Side-chain replacements in a minibinder against an ABM domain-containing protein

The target is an ABM domain-containing protein from Actinomycetes.

Target sequence: MSAVVLPEPDADESGPYTHLGFAKAKPGHEEAVEELILGLVGPLRAESGCVEFHVHRDRADRSSFVIYEMFRSKAELEEHLGMQYVHDFRRDIQPHVEGPLRQQFLRMCSTHPAVGE

Starting binder, the first template: MKKLSEETFELIAEYLREELGEKKAEKILKKIKKYFEEGDNEKFLEELFKEGIKAGIKADVIYYDITEIDYGIEDLAYEFWKKYKDKYQ

Predicted complex (target, then binder):
């Protein structure tokens, strides 16, 4: 079981830790991709570290999906990414996407209205 | 791109041991350690993808695991995933 180590927050950074995933469905697999990503909503939002989790489809390209997830801290996102259901999702979505979901980790430059002031 | 840290190298080494067992991981580590020491991130990652795939790790799994260990190499990791994903099958 691999330890997940994410980029460190900046020294002056406060607030939640954001992770974006970008999925590109193979032609004709758009419904399957959407169904699999939506299957994450329940278990992901049940994690105590989850602040927000939202699934989006690109308005101009119906094969492109953006997964937005925000966790209370780097450590809680690391814990999430190491969970078996995340590994299962990555395995199960593979036949339906053009490649691995590309990832981006972001610093929140504004404050989140529901998490700390 | 800045040189891989010692922490990143050690986490990648542990990743390989967990995925492949110590004997196979050591074989790969001998090949890539010199590139790490030289600060040659491109050769390091290229060889990591080539040898990891040859050893049976799926290319997309290498991409995910490596970019989570060190996001600073995501562009190169994606480039080598794309280059080698259909090789050594």
């Amino acid at each position: 079981m691999s330890a997940v180590v994410l980029p460190e927050p900046d020294a002056d950074e406060s607030g939640p830790y954001t992770h974006l995933g970008f999925a590109k469905a193979k032609p004709g697999h758009e419904e399957a991709v959407e169904e699999l990503i939506l299957g994450l909503v329940g278990p992901l939002r049940a994690e105590s570290g989850c602040v927000e989790f939202h699934v989006h489809r690109d308005r101009a390209d119906r094969s492109s999906f953006v997964i937005y997830e925000m966790f209370r801290s780097k450590a809680e996102l690391e814990e999430h990414l190491g969970m078996q259901y995340v590994h299962d999702f990555r395995r199960d979505i593979q036949p339906h996407v053009e490649g691995p979901l590309r990832q981006q980790f972001l610093r929140m430059c504004s404050t989140h209205p529901a998490v700390g002031e | 791109m800045k040189k891989l840290s010692e922490e990143t190298f050690e986490l990648i080494a542990e990743y390989l041991r967990e995925e492949l067992g110590e004997k196979k991981a050591e074989k790969i580590l001998k090949k890539i350690k010199k590139y790490f020491e030289e600060g040659d991130n491109e050769k390091f990652l290229e060889e990591l993808f080539k040898e990891g795939i040859k050893a049976g790790i799926k290319a997309d799994v290498i991409y995910y695991d490596i970019t989570e260990i060190d996001y600073g190499i995501e562009d190169l990791a994606y480039e080598f995933w794309k280059k080698y994903k259909d090789k050594y099958q």

All structures and outcomes here are predicted, and none rests on a binding measurement.

Q: In binder helix 1, Glu7 grazes target Val5 and Glu18 hydrogen-bonds to target Met1 and Ser2. In helix 5, Tyr71 lies against target Pro7, Gln104 and Phe105. What follows from Glu7 to Ile, Glu18 to Tyr and Tyr71 to Leu?

A: The mutant ranks worse. It cannot be placed reliably on the target, so contacts do not reveal which replacement hurts.

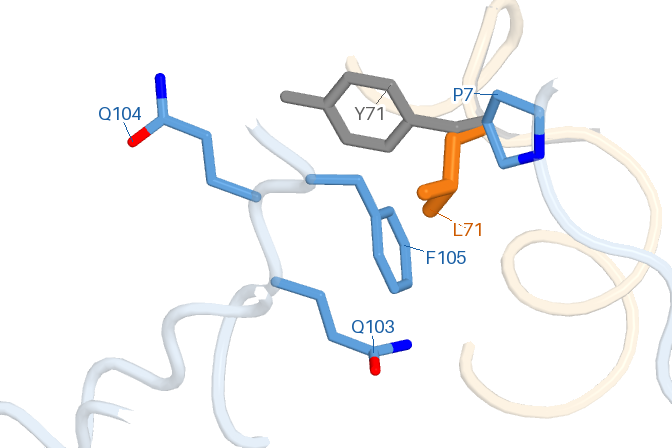
Tyr71 to Leu is overlaid on the template's pose, old side chain gray and new orange, with target Pro7, Gln104 and Phe105 in blue. These views use one predicted model apiece and draw its polar contacts as dashes; only those that persist from model to model count as bonds in the text.

Q: Binder Tyr64, in helix 4, touches target Arg90, Pro100 and Leu101 and hydrogen-bonds to the Leu101 backbone. What does Tyr64 to Glu do?

A: It is inferior by the score, and its placement is uncertain. This template may depend on the ring's packing or the hydrogen bond.

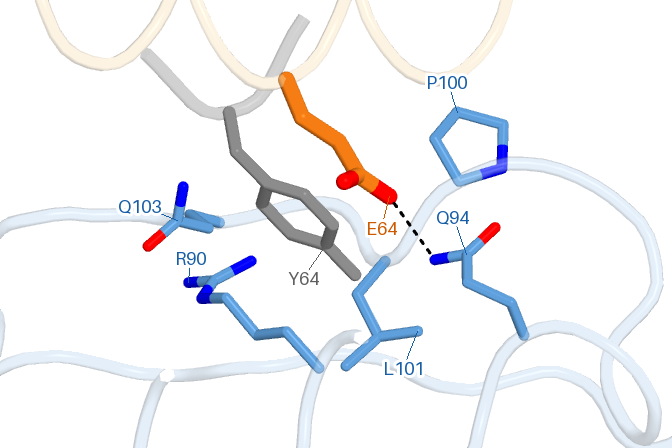
Tyr64 to Glu is shown with target Arg90, Pro100 and Leu101.

Q: Binder Glu68, in helix 4, touches target Leu6 and Leu81 and forms a salt bridge with Arg90. Binder Glu74, in helix 5, pairs with target Arg102. How do Tyr64 to Phe, Glu68 to Ile and Glu74 to Lys fare?

A: A weaker binder is expected, with no dependable pose. Removing acidic partners of the arginines and putting a positive charge near one are plausible causes.

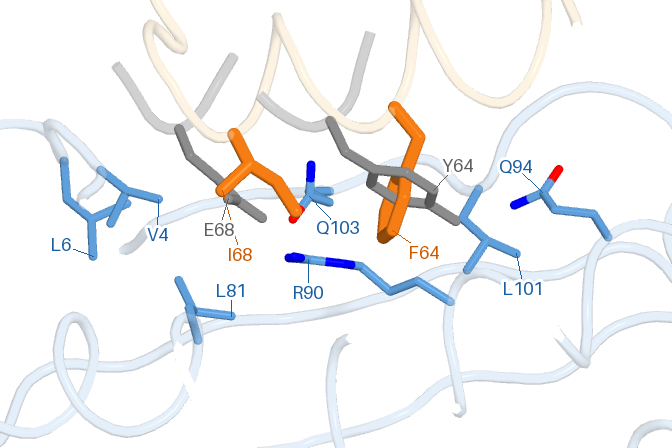
Glu68 to Ile and Tyr64 to Phe appear with target Leu6, Leu81 and Arg90.

Q: Binder Tyr78, in helix 5, rests on target Arg102, the partner of binder Glu74. What about Glu7 to Lys, Glu68 to Phe, Glu74 to Gln and Tyr78 to Glu?

A: This mutant ranks better and becomes the template. The pose shifts, and Phe68 settles among target Val4, Leu81, His87 and Arg90. Lys7 meets target Val5, while Gln74 touches target Arg102 and Glu78 forms a salt bridge with it. A ring probably suits the partly nonpolar patch, and the arginine gains an acid for the one it loses, but no replacement is tested alone.

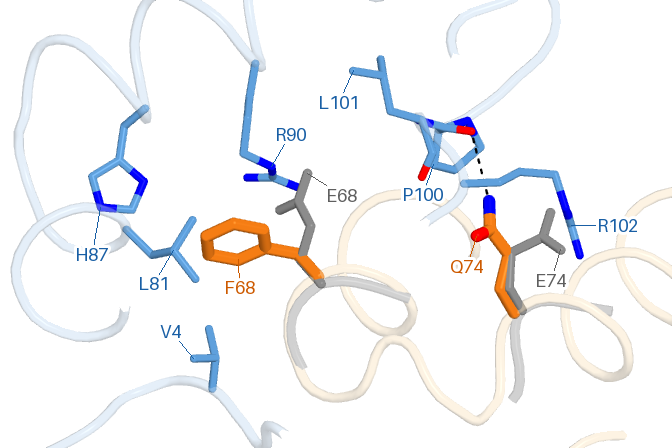
Glu68 to Phe and Glu74 to Gln are shown near target Leu81, His87, Arg90 and Arg102, with the old binder overlaid on the new pose.

Q: Binder Asp70, in the loop between helices 4 and 5, leans on target Val5. Does Asp70 to Glu matter?

A: Yes, it ranks worse. Glu70 only brushes that valine, and binder Tyr71 trades target Leu6 for Pro7. Since the charge is unchanged, the extra length likely fits poorly.

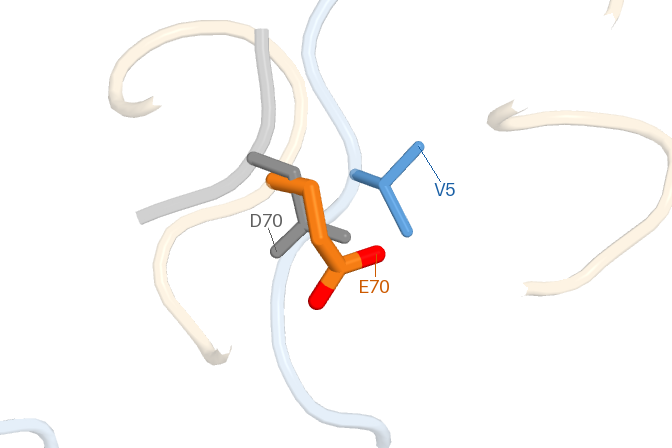
Asp70 to Glu appears beside target Val5.

Q: Binder Lys7 touches target Val5, while binder Gln74, Asp75 and Glu78 gather at target Arg102. What comes of Lys7 to Glu, Gln74 to Asn, Asp75 to Asn and Glu78 to Met?

A: The result is far inferior by the score, and no trustworthy pose emerges. Neutral residues at 75 and 78 cannot keep the salt bridges to that arginine, a likely part of the loss.

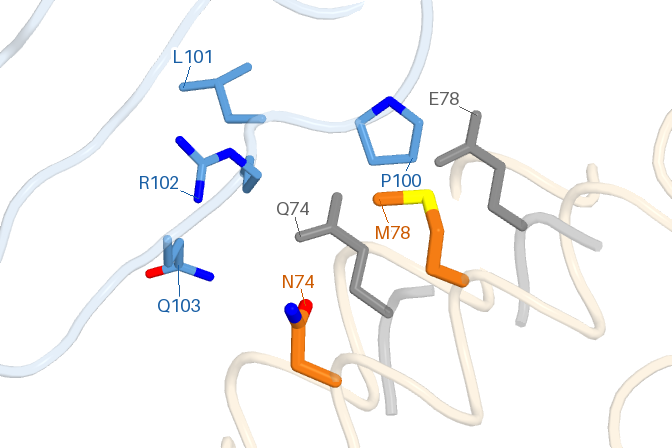
Gln74 to Asn and Glu78 to Met are drawn with target Arg102 and Gln103.

Q: In binder helix 5, Gly72 has no lasting target contact and Trp81 skims target Glu98. What is the effect of Gly72 to Asn with Trp81 to Tyr?

A: The mutant is expected to be a stronger binder and is the new template. Asn72 reaches target Pro7, Tyr81 makes no consistent contact, and binder Tyr71 gains a backbone-to-backbone hydrogen bond with target Val5. A closer fit to the target's N-terminal stretch may explain the pair's gain.

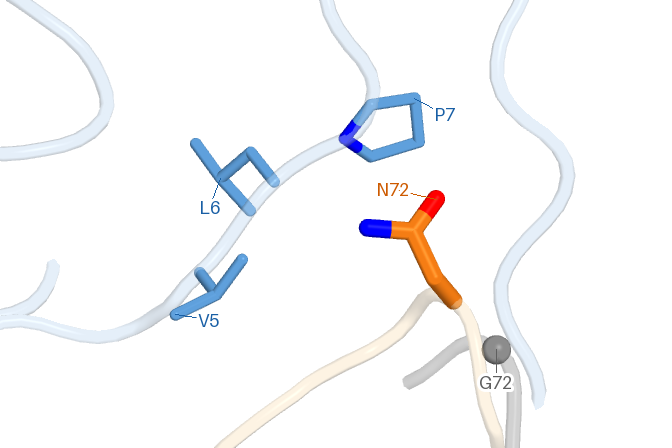
Gly72 to Asn is shown with target Val5, Leu6 and Pro7.

Q: Binder Glu14, in helix 1, hydrogen-bonds to target Ser2. In helix 4, Asp65 pairs with target Arg90, and Phe68 touches target Met1, Val4, Leu81 and Arg90. How do Glu14 to Ile, Asp65 to Ala and Phe68 to Tyr compare?

A: The mutant ranks about the same, and the template stays. Ile14 and Ala65 lose their contacts, but Tyr68 hydrogen-bonds to the target's Leu101 backbone, and binder Lys7, Tyr64 and Tyr71 find new hydrogen bonds. Gains and losses seem to cancel.

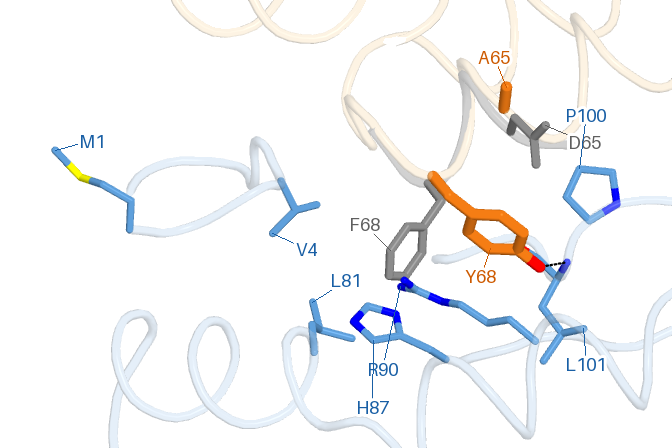
Phe68 to Tyr and Asp65 to Ala appear with target Leu81, Arg90 and Leu101.

Q: Binder Lys7 and Asp70 touch target Val5, binder Glu14 bonds to target Ser2, and binder Asn72 meets target Pro7. What about Lys7 to Leu, Glu14 to Asp, Asp70 to Asn and Asn72 to Asp?

A: Together they rank worse. Leu7 and Asn70 still reach the valine, but Asp14 loses the serine, Asp72 hardly meets the proline, and binder Tyr71 loses its backbone bond. The hold on the target's N-terminal stretch appears looser.

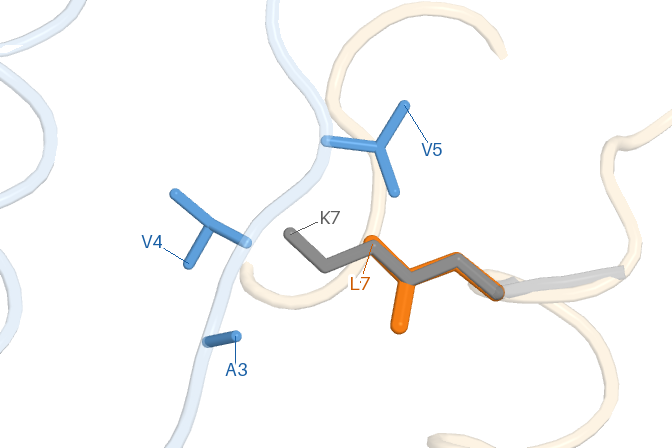
Lys7 to Leu is drawn with target Ala3, Val4 and Val5.

Q: In binder helix 1, Lys7 touches target Val5 and Leu11 touches target Ser2, while Val61 in helix 4 has no regular partner. What do Lys7 to Ala, Leu11 to Ile and Val61 to Phe do?

A: A far weaker binder is expected. Ala7 scarcely reaches target Val5, Ile11 moves to target Ala3, and Phe61 grazes target Gln94. Binder Thr67 and Asn72 lose contacts, and Tyr71 its backbone bond, suggesting a disturbance that spreads across the interface.

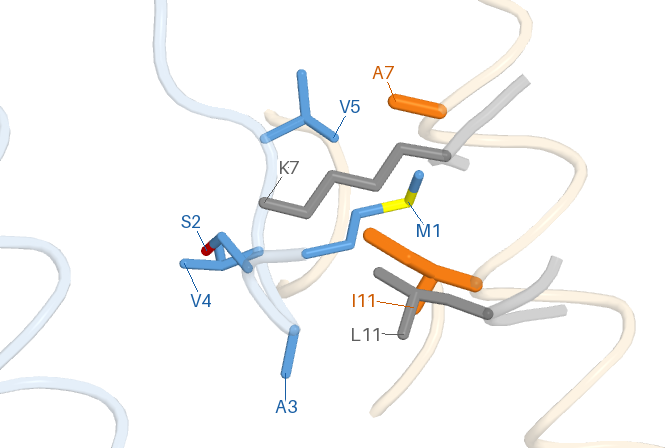
Leu11 to Ile and Lys7 to Ala are shown with target Ser2, Ala3 and Val5.

Q: Binder Tyr64 now lies against target Arg90, Gln94, Gly99 and Pro100 and bonds to the Arg90 backbone. Binder Asp70 still touches target Val5. How does Tyr64 to Gln with Asp70 to Phe fare?

A: It ranks far worse and has no reliable placement. Lost packing at 64, excess bulk in the loop, or both could be responsible.

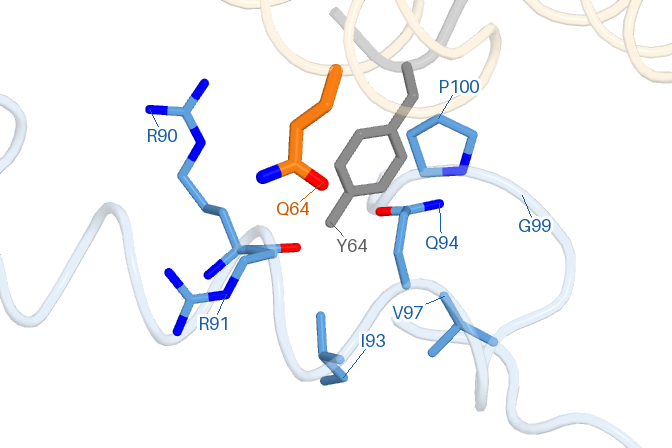
Tyr64 to Gln appears with target Arg90, Gln94, Gly99 and Pro100.

Q: What happens at that loop contact with target Val5 after Asp70 to Thr alone?

A: By the score, the mutant is inferior. Thr70 keeps only a marginal contact, binder Tyr71 loses its backbone bond, and binder Tyr64 leaves target Arg90. As Glu also does worse here, Asp may have the size and shape to support this loop.

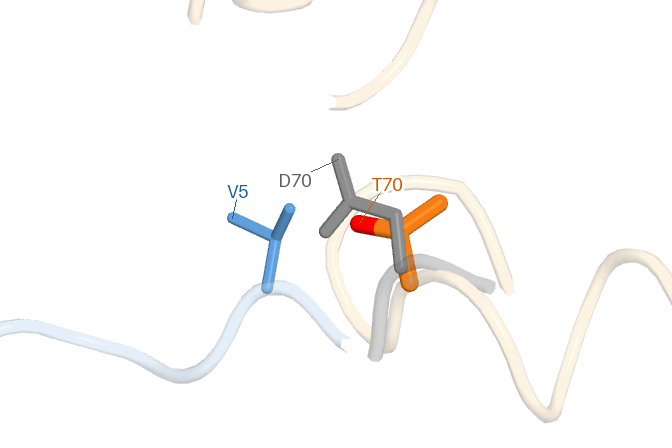
Asp70 to Thr is drawn beside target Val5.

Q: Binder Arg17, in helix 1, has no stable target contact, and Thr67, in helix 4, touches target Pro100. Binder Tyr71 bonds to target Val5 and lies on Leu6, Gln103 and Phe105, while binder Asn72 meets target Pro7. What follows from Arg17 to Lys, Thr67 to Val, Tyr71 to Pro and Asn72 to Glu?

A: The combination ranks worse. Lys17 stays free, Val67 keeps target Pro100, and Pro71 keeps target Gln103 and Phe105, but Glu72 only skims target Pro7. Binder Asp65 loses its salt bridge and Gln74 a hydrogen bond, which may contribute.

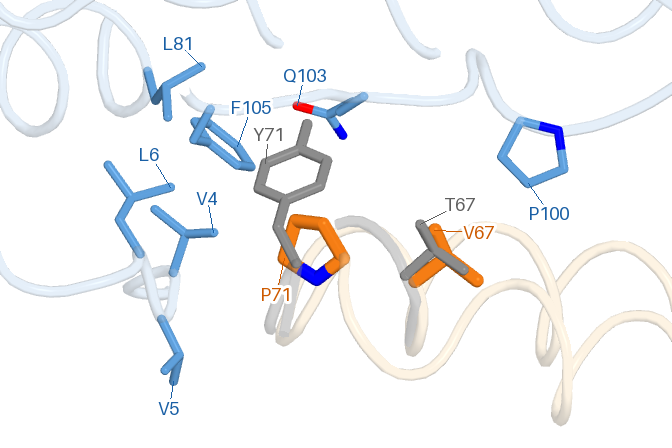
Tyr71 to Pro and Thr67 to Val appear with target Leu6, Pro100, Gln103 and Phe105.

Q: Binder Tyr64 and Phe68 both touch target Arg90, and binder Gln74 rests on target Arg102 and bonds to the Gln103 backbone. What about Tyr64 to Asn, Phe68 to Tyr and Gln74 to Leu?

A: This mutant is far inferior by the score. Asn64 hydrogen-bonds to target Arg90 and Leu101, Tyr68 to target Leu81 and His87, and Leu74 touches target Gln103 and Phe105. However, binder Asp65 loses its salt bridge, and Thr67 and Asn72 their packing. The new contacts apparently fail to compensate.

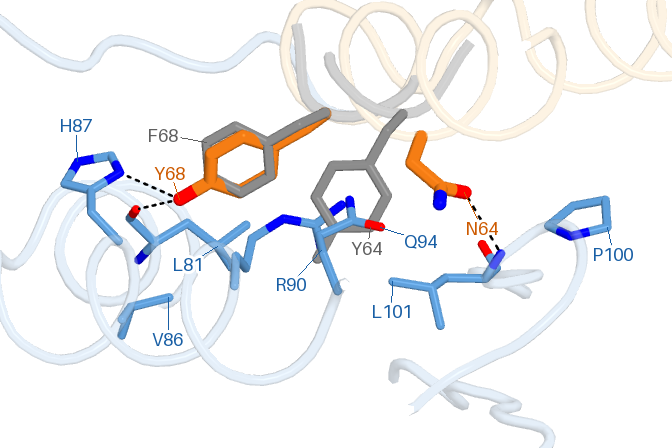
Tyr64 to Asn and Phe68 to Tyr are shown with target Leu81, His87, Arg90 and Leu101.

Q: Binder Tyr71 bonds through its backbone to target Val5 and contacts target Leu6, Gln103 and Phe105. What does Tyr71 to Pro do by itself?

A: It is superior by the score and enters the template. Pro71 keeps the packing, although proline has no backbone NH and the hydrogen bond disappears. Binder Leu11 gains target Val4, while binder Asn72 loses target Pro7. Proline may steady the start of helix 5. The earlier loss with Pro71 thus probably comes from its companion replacements or their interplay with it.

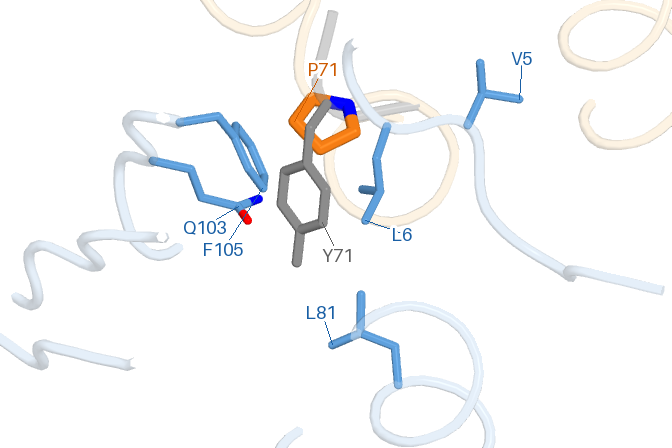
Tyr71 to Pro is drawn with target Val5, Leu6, Gln103 and Phe105.

Q: Binder Ser5, in a loop, grazes target Val5, and Gly52, in helix 3, has no persistent target contact. Binder Tyr64 touches target Gln94 and Pro100 and bonds through its backbone to target Arg90. How do Ser5 to Pro, Gly52 to Ala and Tyr64 to Glu fare?

A: A stronger binder is expected, and the mutant becomes the template. Glu64 keeps the packing and forms a salt bridge with target Arg90, and the backbone of binder Asp60 bonds to target Gln94. Pro5 and Ala52 add no contacts but might stiffen the fold. Glu64 alone ranks worse in the starting binder, so either the altered interface now suits it or its companions supply the gain.

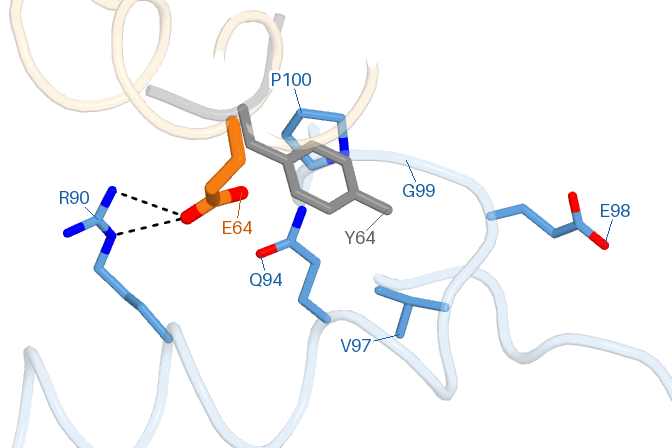
Tyr64 to Glu appears with target Arg90, Gln94 and Pro100.

This last template is the best design and ranks far better than the start, with a confidently predicted interface. It carries Pro5, Lys7, Ala52, Glu64, Phe68, Pro71, Asn72, Gln74, Glu78 and Tyr81.

Final sequence: MKKLPEKTFELIAEYLREELGEKKAEKILKKIKKYFEEGDNEKFLEELFKEAIKAGIKADVIYEDITFIDPNIQDLAEEFYKKYKDKYQ

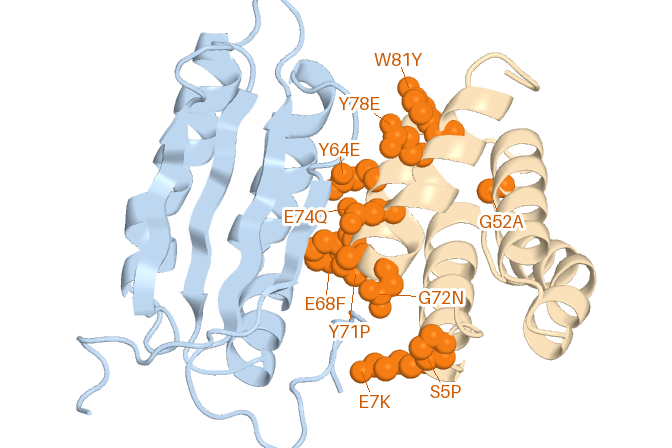
The whole final complex shows the target in pale blue, the binder in pale orange and the side chains that differ from the start as orange spheres.

The predictions favor acidic side chains facing the target's arginines: binder Glu64 and Asp65 at Arg90, and binder Asp75 and Glu78 at Arg102, with binder Gln74 adding hydrogen bonds. Between these groups they favor an aromatic ring at 68 against target Val4, Leu81, His87 and Arg90, and a compact proline at 71 against target Leu6, Gln103 and Phe105. Binder Tyr63 covers target Pro100. The target's N-terminal stretch is held by the binder's long Lys7, nonpolar Leu11, short Asp70 and the backbone of Ile69.

The clearest replacements to avoid are Glu and Thr at 70, each unfavorable alone. Combined mutants also argue against removing the acids facing target Arg102, shrinking position 7, or placing an amide at 64. Extra hydrogen bonds do not guarantee a better rank, and a residue such as Glu64 or Pro71 has to be judged together with the rest of the sequence.